Scientist: A loop glutamate sits amid the binding site on our target, an HNH nuclease domain-containing protein. The binder is a nanobody, numbered sequentially along its chain.

The target is: MSKNWEYAAGLLWPVLVAAAKDRRKPIYGELAPLIQTNPLSVGNALEPIQAYCMDSKLPPLSAIVVGKTTGLPGGGFIAWDIDDIETAFEKVFDYPWSSIPNPFGGFSENDTIESLSNELIKAPSKAKEIYTKVKIRGTAQRIFRAALLKAYDCKCAICGFSFMEALEAAHIIPWSKAKPEERISPCNGVLLCSNHHRLFDVGIIKITTGFEILHGAAGRDYSDADRAATVLFNSELLRLPKDISVRPSVELIKKRNQAYEH

The starting nanobody is: QVQLQESGGGLVQAGGSLRLSCAASGSTSNINLMGWYRQAPGKEREFVATIFDNGLTDYADSVKGRFTISRDNAKNTVYLQMNSLKPEDTAVYYCAVRFRRSGGGPAPSFYWGQGTQVTVSS

Structure prediction before any mutation:
Amino acid sequence: MSKNWEYAAGLLWPVLVAAAKDRRKPIYGELAPLIQTNPLSVGNALEPIQAYCMDSKLPPLSAIVVGKTTGLPGGGFIAWDIDDIETAFEKVFDYPWSSIPNPFGGFSENDTIESLSNELIKAPSKAKEIYTKVKIRGTAQRIFRAALLKAYDCKCAICGFSFMEALEAAHIIPWSKAKPEERISPCNGVLLCSNHHRLFDVGIIKITTGFEILHGAAGRDYSDADRAATVLFNSELLRLPKDISVRPSVELIKKRNQAYEH
Amino acid sequence: QVQLQESGGGLVQAGGSLRLSCAASGSTSNINLMGWYRQAPGKEREFVATIFDNGLTDYADSVKGRFTISRDNAKNTVYLQMNSLKPEDTAVYYCAVRFRRSGGGPAPSFYWGQGTQVTVSS
């Protein structure tokens, strides 16, 4: 089993906040025992903290964790120009961290990408709860993709392409317009290969509320490759999950299709 | 099992017209695509035109503007109106149908008719 670095980040957050209030720069070696790892792996728990601070436009809290001999953050630190690191230290030290609840405090040791994606499949109504716990877009998207891979049996819902490296979790309502309960809901997603995902995103392929595939580029010249890869799937039914509770939402499909009617 | 019967082929002078028909019978539920392919002697079978049950049509570049595909869903029949025929259109024309499949997977195979000869004399 891989280590749960989000849970470990939750253990480190209050320690780093306390250090920031005291204007101290902990070294990797003193943090490693707190999360039951070696000093070389502490950066893996700092990465979620760095991502959260960058996404939330907060000072780079992880910057104050430094090497014993260098006095500088390790090579995984990307939130600030290392040549201007003293500015980052001052912004971290001067920030009122008590106004920020621990963003990883809701994680338990067993909250992995695998466990959260399984929970999402078993109970799609928990999508908002899981999204709120995760707080990091990249981690939330990994959970969403892992759930869709399971729901669709690792196959493109249009063409059956099964190399998982090129399978993508397509949003019906885009991330930027999706509510928190929709952002990682399996019902707001379809598993598509990269080509069909792109064609879906730009509106060349549509999905009806009856789960029919509509190919909408009338009047375009098609190559034989285009016909084989996508045009021949027009009027076909989408390959749906067996579990009805994780199938695409008819209401979200309707909402998407109204946005493309122009 | 579906059966496909083509008709309407024959001999025609260049510049002339023919109308091909293909009637599907037997197990015809869920036919979503009907179309025409052709094969000249010594050549591979090539795409001519298709029509989906929702009305989307597609034509090979060599026949655009000259050929028109249509279908009667109630009769499970597809038609190919061929105008301005050229000697290069000489071939055996095959009716093709494909059934709607449930779920993703490999593209379904076409079911083929026996073919009807079209000969365009200069």

How do they meet?

Colleague: That glutamate, Glu236, forms salt bridges with the binder's Arg98 and Arg101 in CDR3 and a hydrogen bond with Asn32 in CDR1. CDR2 lies against the target's Leu232, Asn234 and Ser235, and reaches Tyr222 and Arg227. All structures and outcomes here are model predictions, so experiments might show something different.

Scientist: Does Phe52Leu make the binder stick better?

Colleague: No, it is predicted to bind worse, so the starting design remains the current lead. Phe52 in CDR2 rests against the target's Leu232 and Asn234, and the variant has no reliable pose. Leucine probably cannot cover that surface as the broad aromatic ring does.

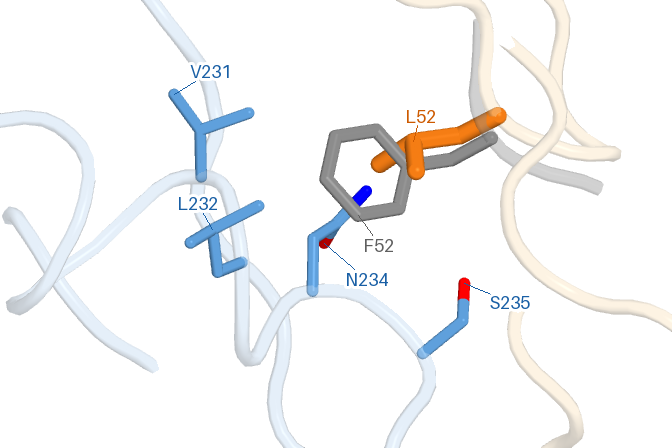
Phe52Leu near the target's Leu232 and Asn234, with the old side chain gray, the new one orange and target residues blue. Here and below, any dashes link polar atoms that lie close in one sampled model; only those that persist from model to model count as bonds in the text.

Scientist: Is Phe99Leu good or bad for binding?

Colleague: Good, by the prediction, and it becomes the current lead. Either residue at this CDR3 position only grazes the target's Glu236. Next door, the binder's Arg98 trades packing on Leu232 for packing on Glu236 and gains a hydrogen bond to the backbone of Asn234. The benefit may therefore be indirect, through how the loop settles.

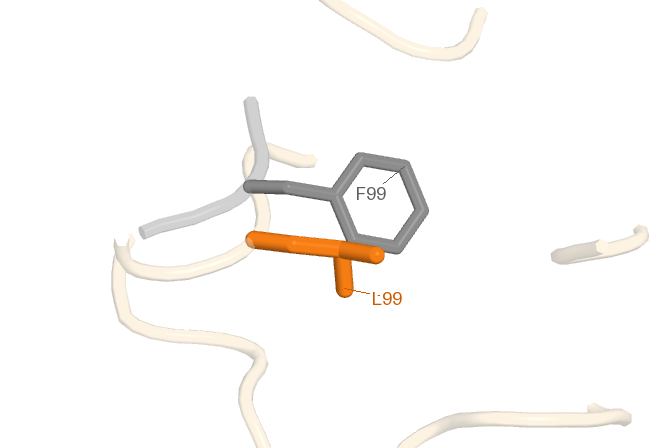
Phe99Leu, with no target residue close enough to be drawn.

Scientist: How does Asn54Asp rank against the current lead?

Colleague: Far below it in predicted binding. Asn54 in CDR2 hydrogen-bonds to the target's Asn234, whereas the variant cannot be placed with confidence. Aspartate has nearly the same shape, but gives up the amide's hydrogen-bond donor and adds a negative charge. Either change could be responsible.

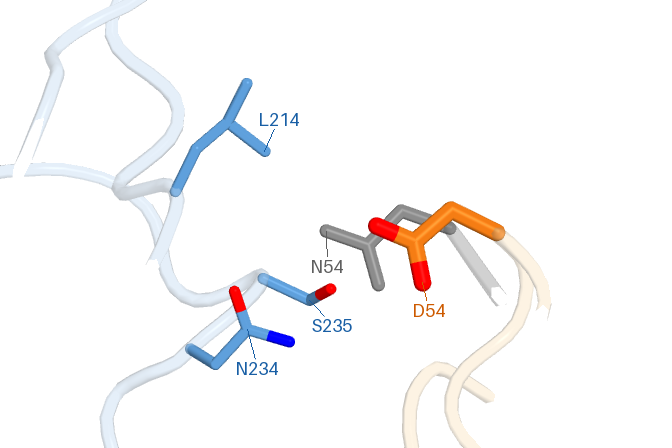
Asn54Asp laid onto the earlier design's pose, beside the target's Leu214, Asn234 and Ser235.

Scientist: Does Asp53Asn improve binding?

Colleague: No, modelled binding gets worse. Asp53 in CDR2 sits near the like charge of the target's Glu212, but also hydrogen-bonds to Ser235. Asparagine removes the repulsion yet only brushes Ser235, and among other shifts, the binder's Arg101 loses its salt bridge to Glu236. Those losses seem to outweigh the relief.

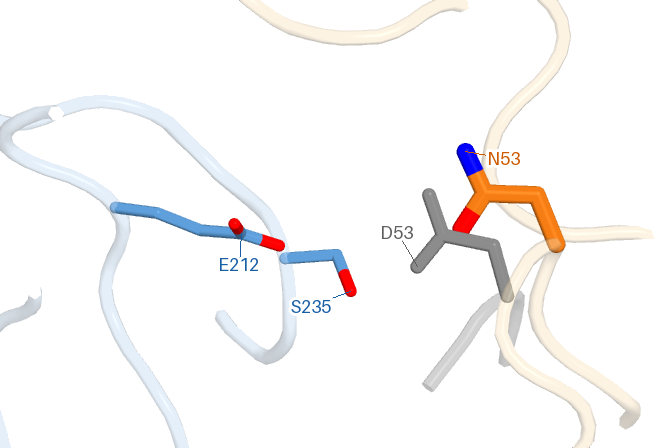
Asp53Asn beside the target's Glu212 and Ser235.

Scientist: Good or bad for binding: Arg100Leu?

Colleague: Very bad, as computed. Arg100 in CDR3 forms a salt bridge with the target's Glu212, hydrogen-bonds to the backbone of Ser235 and leans on Leu237. With leucine, no dependable pose emerges. A shorter, wholly nonpolar side chain probably suits this largely polar patch poorly.

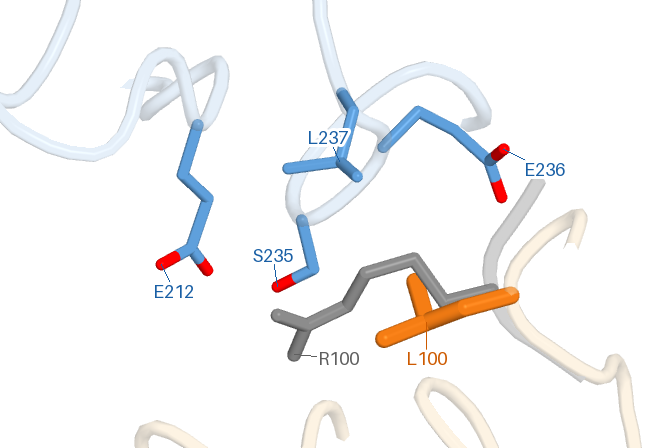
Arg100Leu laid onto the earlier design's pose, near the target's Glu212, Ser235, Glu236 and Leu237.

Scientist: Where does Leu33Ile rank?

Colleague: Far below the current lead in the predictions. Leu33 in CDR1 makes only glancing contact with the target's Leu232, yet the variant has no trustworthy pose. That contact does not explain so large a drop. Isoleucine branches closer to the backbone, which might disturb the nanobody's own packing.

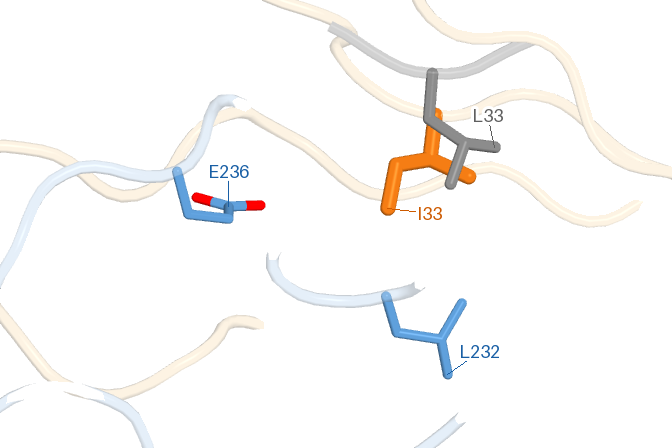
Leu33Ile near the target's Leu232 and Glu236.

Scientist: Does Leu56Pro help the binder hold on?

Colleague: No, binding is expected to be much worse. Leu56 in CDR2 lies against the target's Ala218 and Asn234, and the variant's placement is uncertain. Proline shortens the side chain's reach, removes a backbone hydrogen-bond donor and restricts the chain, so it may distort CDR2 as well as lose packing.

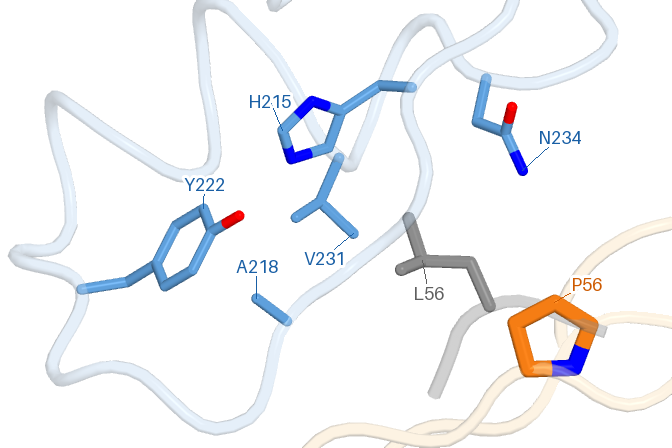
Leu56Pro near the target's Ala218, Tyr222 and Asn234.

Scientist: Is Ala107Leu good or bad?

Colleague: Good for predicted binding, and it joins Phe99Leu in the current lead. Ala107 in CDR3 has no consistent contact, while leucine reaches the target's Leu232, Phe233 and Glu236. It plausibly covers a partly hydrophobic patch that alanine leaves open. Other contacts shift too: the binder's Asn32 and Arg101 gain hydrogen bonds to the target's backbone, while Arg98 loses its bond to Asn234.

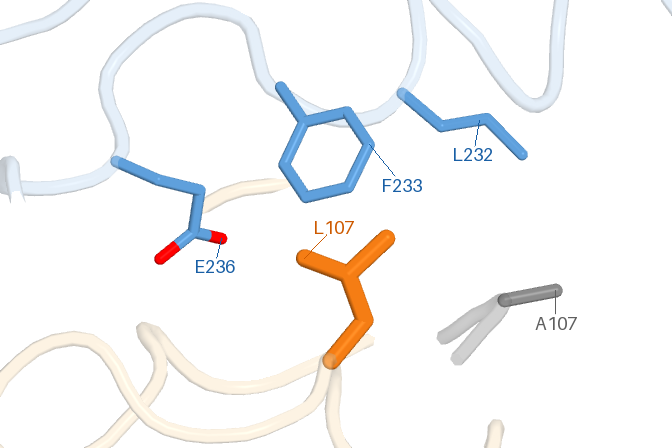
Ala107Leu, with the old binder laid onto the new pose, beside the target's Leu232, Phe233 and Glu236.

Scientist: How does Asn54Asp rank when made on this current lead?

Colleague: Below it in modelled binding. Aspartate loses the hydrogen bond to the target's Asn234 and merely skims that residue and Ser235. The binder's Asp53 also loses its bond to Ser235, and Asp58 its packing on Tyr222. Doing worse on both backgrounds suggests that this position needs the neutral amide.

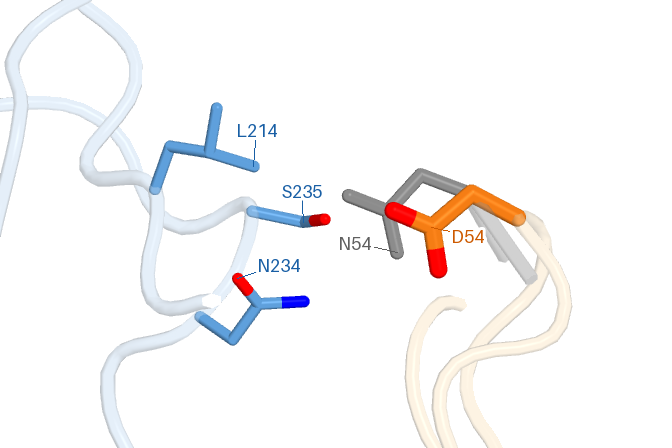
Asn54Asp beside the target's Leu214, Asn234 and Ser235.

Scientist: Does Gly104Ala make it stick better?

Colleague: No, it is predicted to weaken binding. Gly104 in CDR3 lightly touches the target's Leu237, Leu238 and Arg239. Alanine packs against Arg239 and hydrogen-bonds to it through its own backbone, but the binder's Asp58 comes off Tyr222. The local gains do not explain the result; perhaps the loop needs glycine's flexibility.

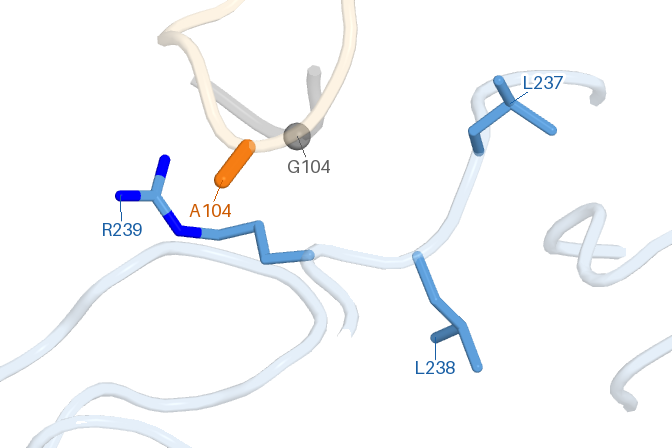
Gly104Ala beside the target's Leu237, Leu238 and Arg239.

Scientist: Good or bad: Arg100Tyr?

Colleague: Neither. Predicted binding stays about level, and the current lead keeps arginine. Tyrosine gives up the salt bridge to the target's Glu212 and the hydrogen bond to Ser235's backbone, packing against Ser235 and Glu236 instead. The binder's Asp53 loses its hydrogen bond and Asp58 its packing. The large ring may compensate in a way leucine cannot, although the leucine variant comes from an earlier lead.

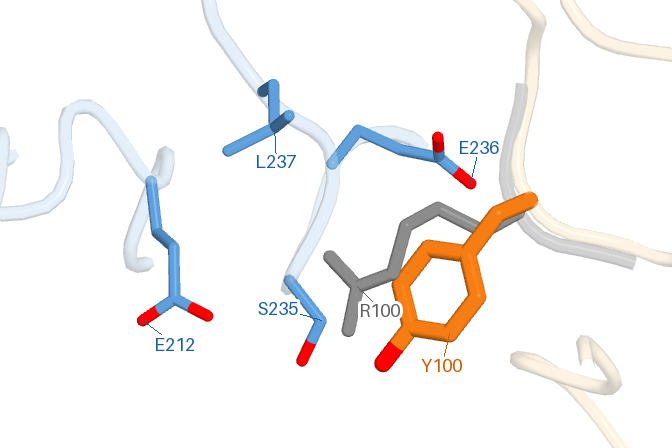
Arg100Tyr near the target's Glu212, Ser235, Glu236 and Leu237.

Scientist: How does Arg98Leu compare with the current lead?

Colleague: It ranks far below in computed binding. Arg98 in CDR3 pairs with the target's Glu236 and hydrogen-bonds to the backbone of Leu232. Leucine's side chain can do neither, and the variant finds no convincing pose, which suggests this arginine anchors the loop.

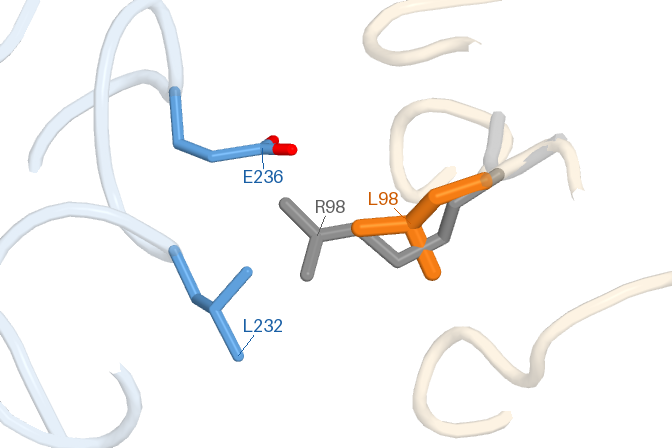
Arg98Leu laid onto the earlier design's pose, beside the target's Leu232 and Glu236.

Scientist: Does Leu107Ile improve binding?

Colleague: No, it is expected to bind worse. Isoleucine in this CDR3 position still meets the target's Phe233 and Glu236, but no longer packs against Leu232. The side chains are equal in size, so shape probably matters: leucine branches farther out and spans the whole patch.

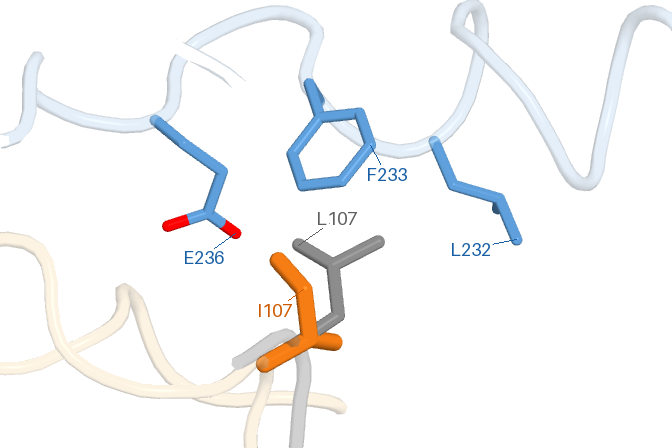
Leu107Ile beside the target's Leu232, Phe233 and Glu236.

Scientist: Is Thr57Ile good or bad for binding?

Colleague: Good, according to the prediction, and it is carried into the current lead. Neither residue at this CDR2 position keeps steady contact with the target. Elsewhere, the binder's Asn32 swaps a hydrogen bond to the backbone of the target's Asn234 for one to Ser235. The contacts leave the gain unexplained, though isoleucine might steady the stretch carrying the binder's Leu56 and Asp58.

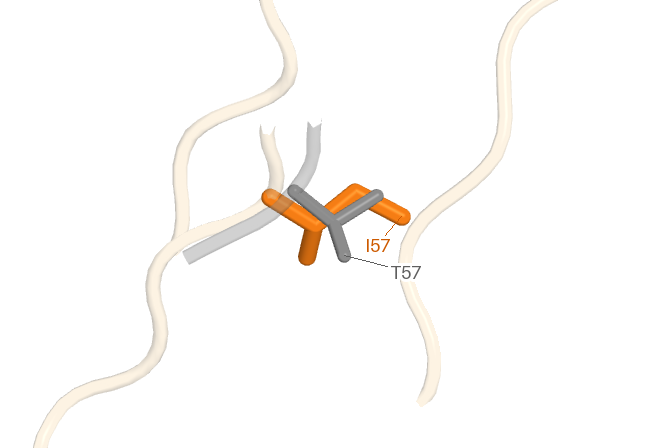
Thr57Ile, with no target residue near enough to be shown.

Scientist: Which design is best overall?

Colleague: Thr57Ile/Phe99Leu/Ala107Leu. It is predicted to bind far better than the start, with moderate confidence in the modelled interface.

Its sequence is: QVQLQESGGGLVQAGGSLRLSCAASGSTSNINLMGWYRQAPGKEREFVATIFDNGLIDYADSVKGRFTISRDNAKNTVYLQMNSLKPEDTAVYYCAVRLRRSGGGPLPSFYWGQGTQVTVSS

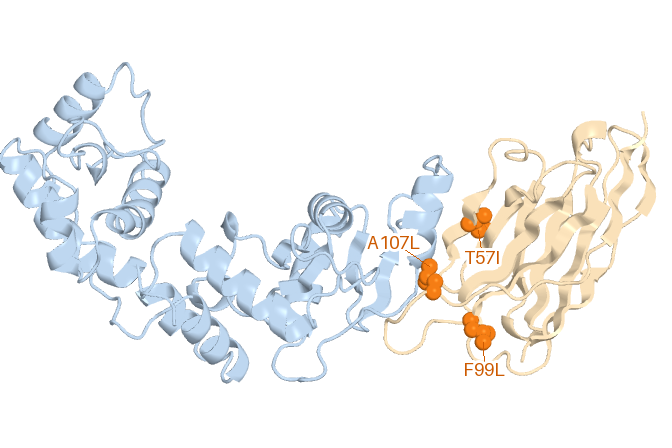
The whole final complex, with the target pale blue, the binder pale orange and the Thr57Ile/Phe99Leu/Ala107Leu side chains as orange spheres.

Scientist: What does this target want from a binder?

Colleague: The predictions favor a mixed polar and hydrophobic grip on the target's stretch from Leu232 to Glu236. In the binder's CDR3, that means arginine at 98 facing Glu236, and leucine rather than alanine or isoleucine at 107. Position 100 accepts arginine or tyrosine, so its salt bridge appears replaceable. In CDR2, they favor phenylalanine at 52 and leucine at 56 for packing, with aspartate at 53 and asparagine at 54 for hydrogen bonds. The binder's Asn32, Asp58 and Arg101 also carry contacts, though no variant tests them.

Isoleucine at 57 and leucine at 99 seem to help indirectly, and Leu33 and Gly104 are best kept on this evidence. The predictions disfavor exchanging acid and amide at 53 or 54, putting proline at 56, and shrinking Phe52, Arg98 or Arg100 to leucine.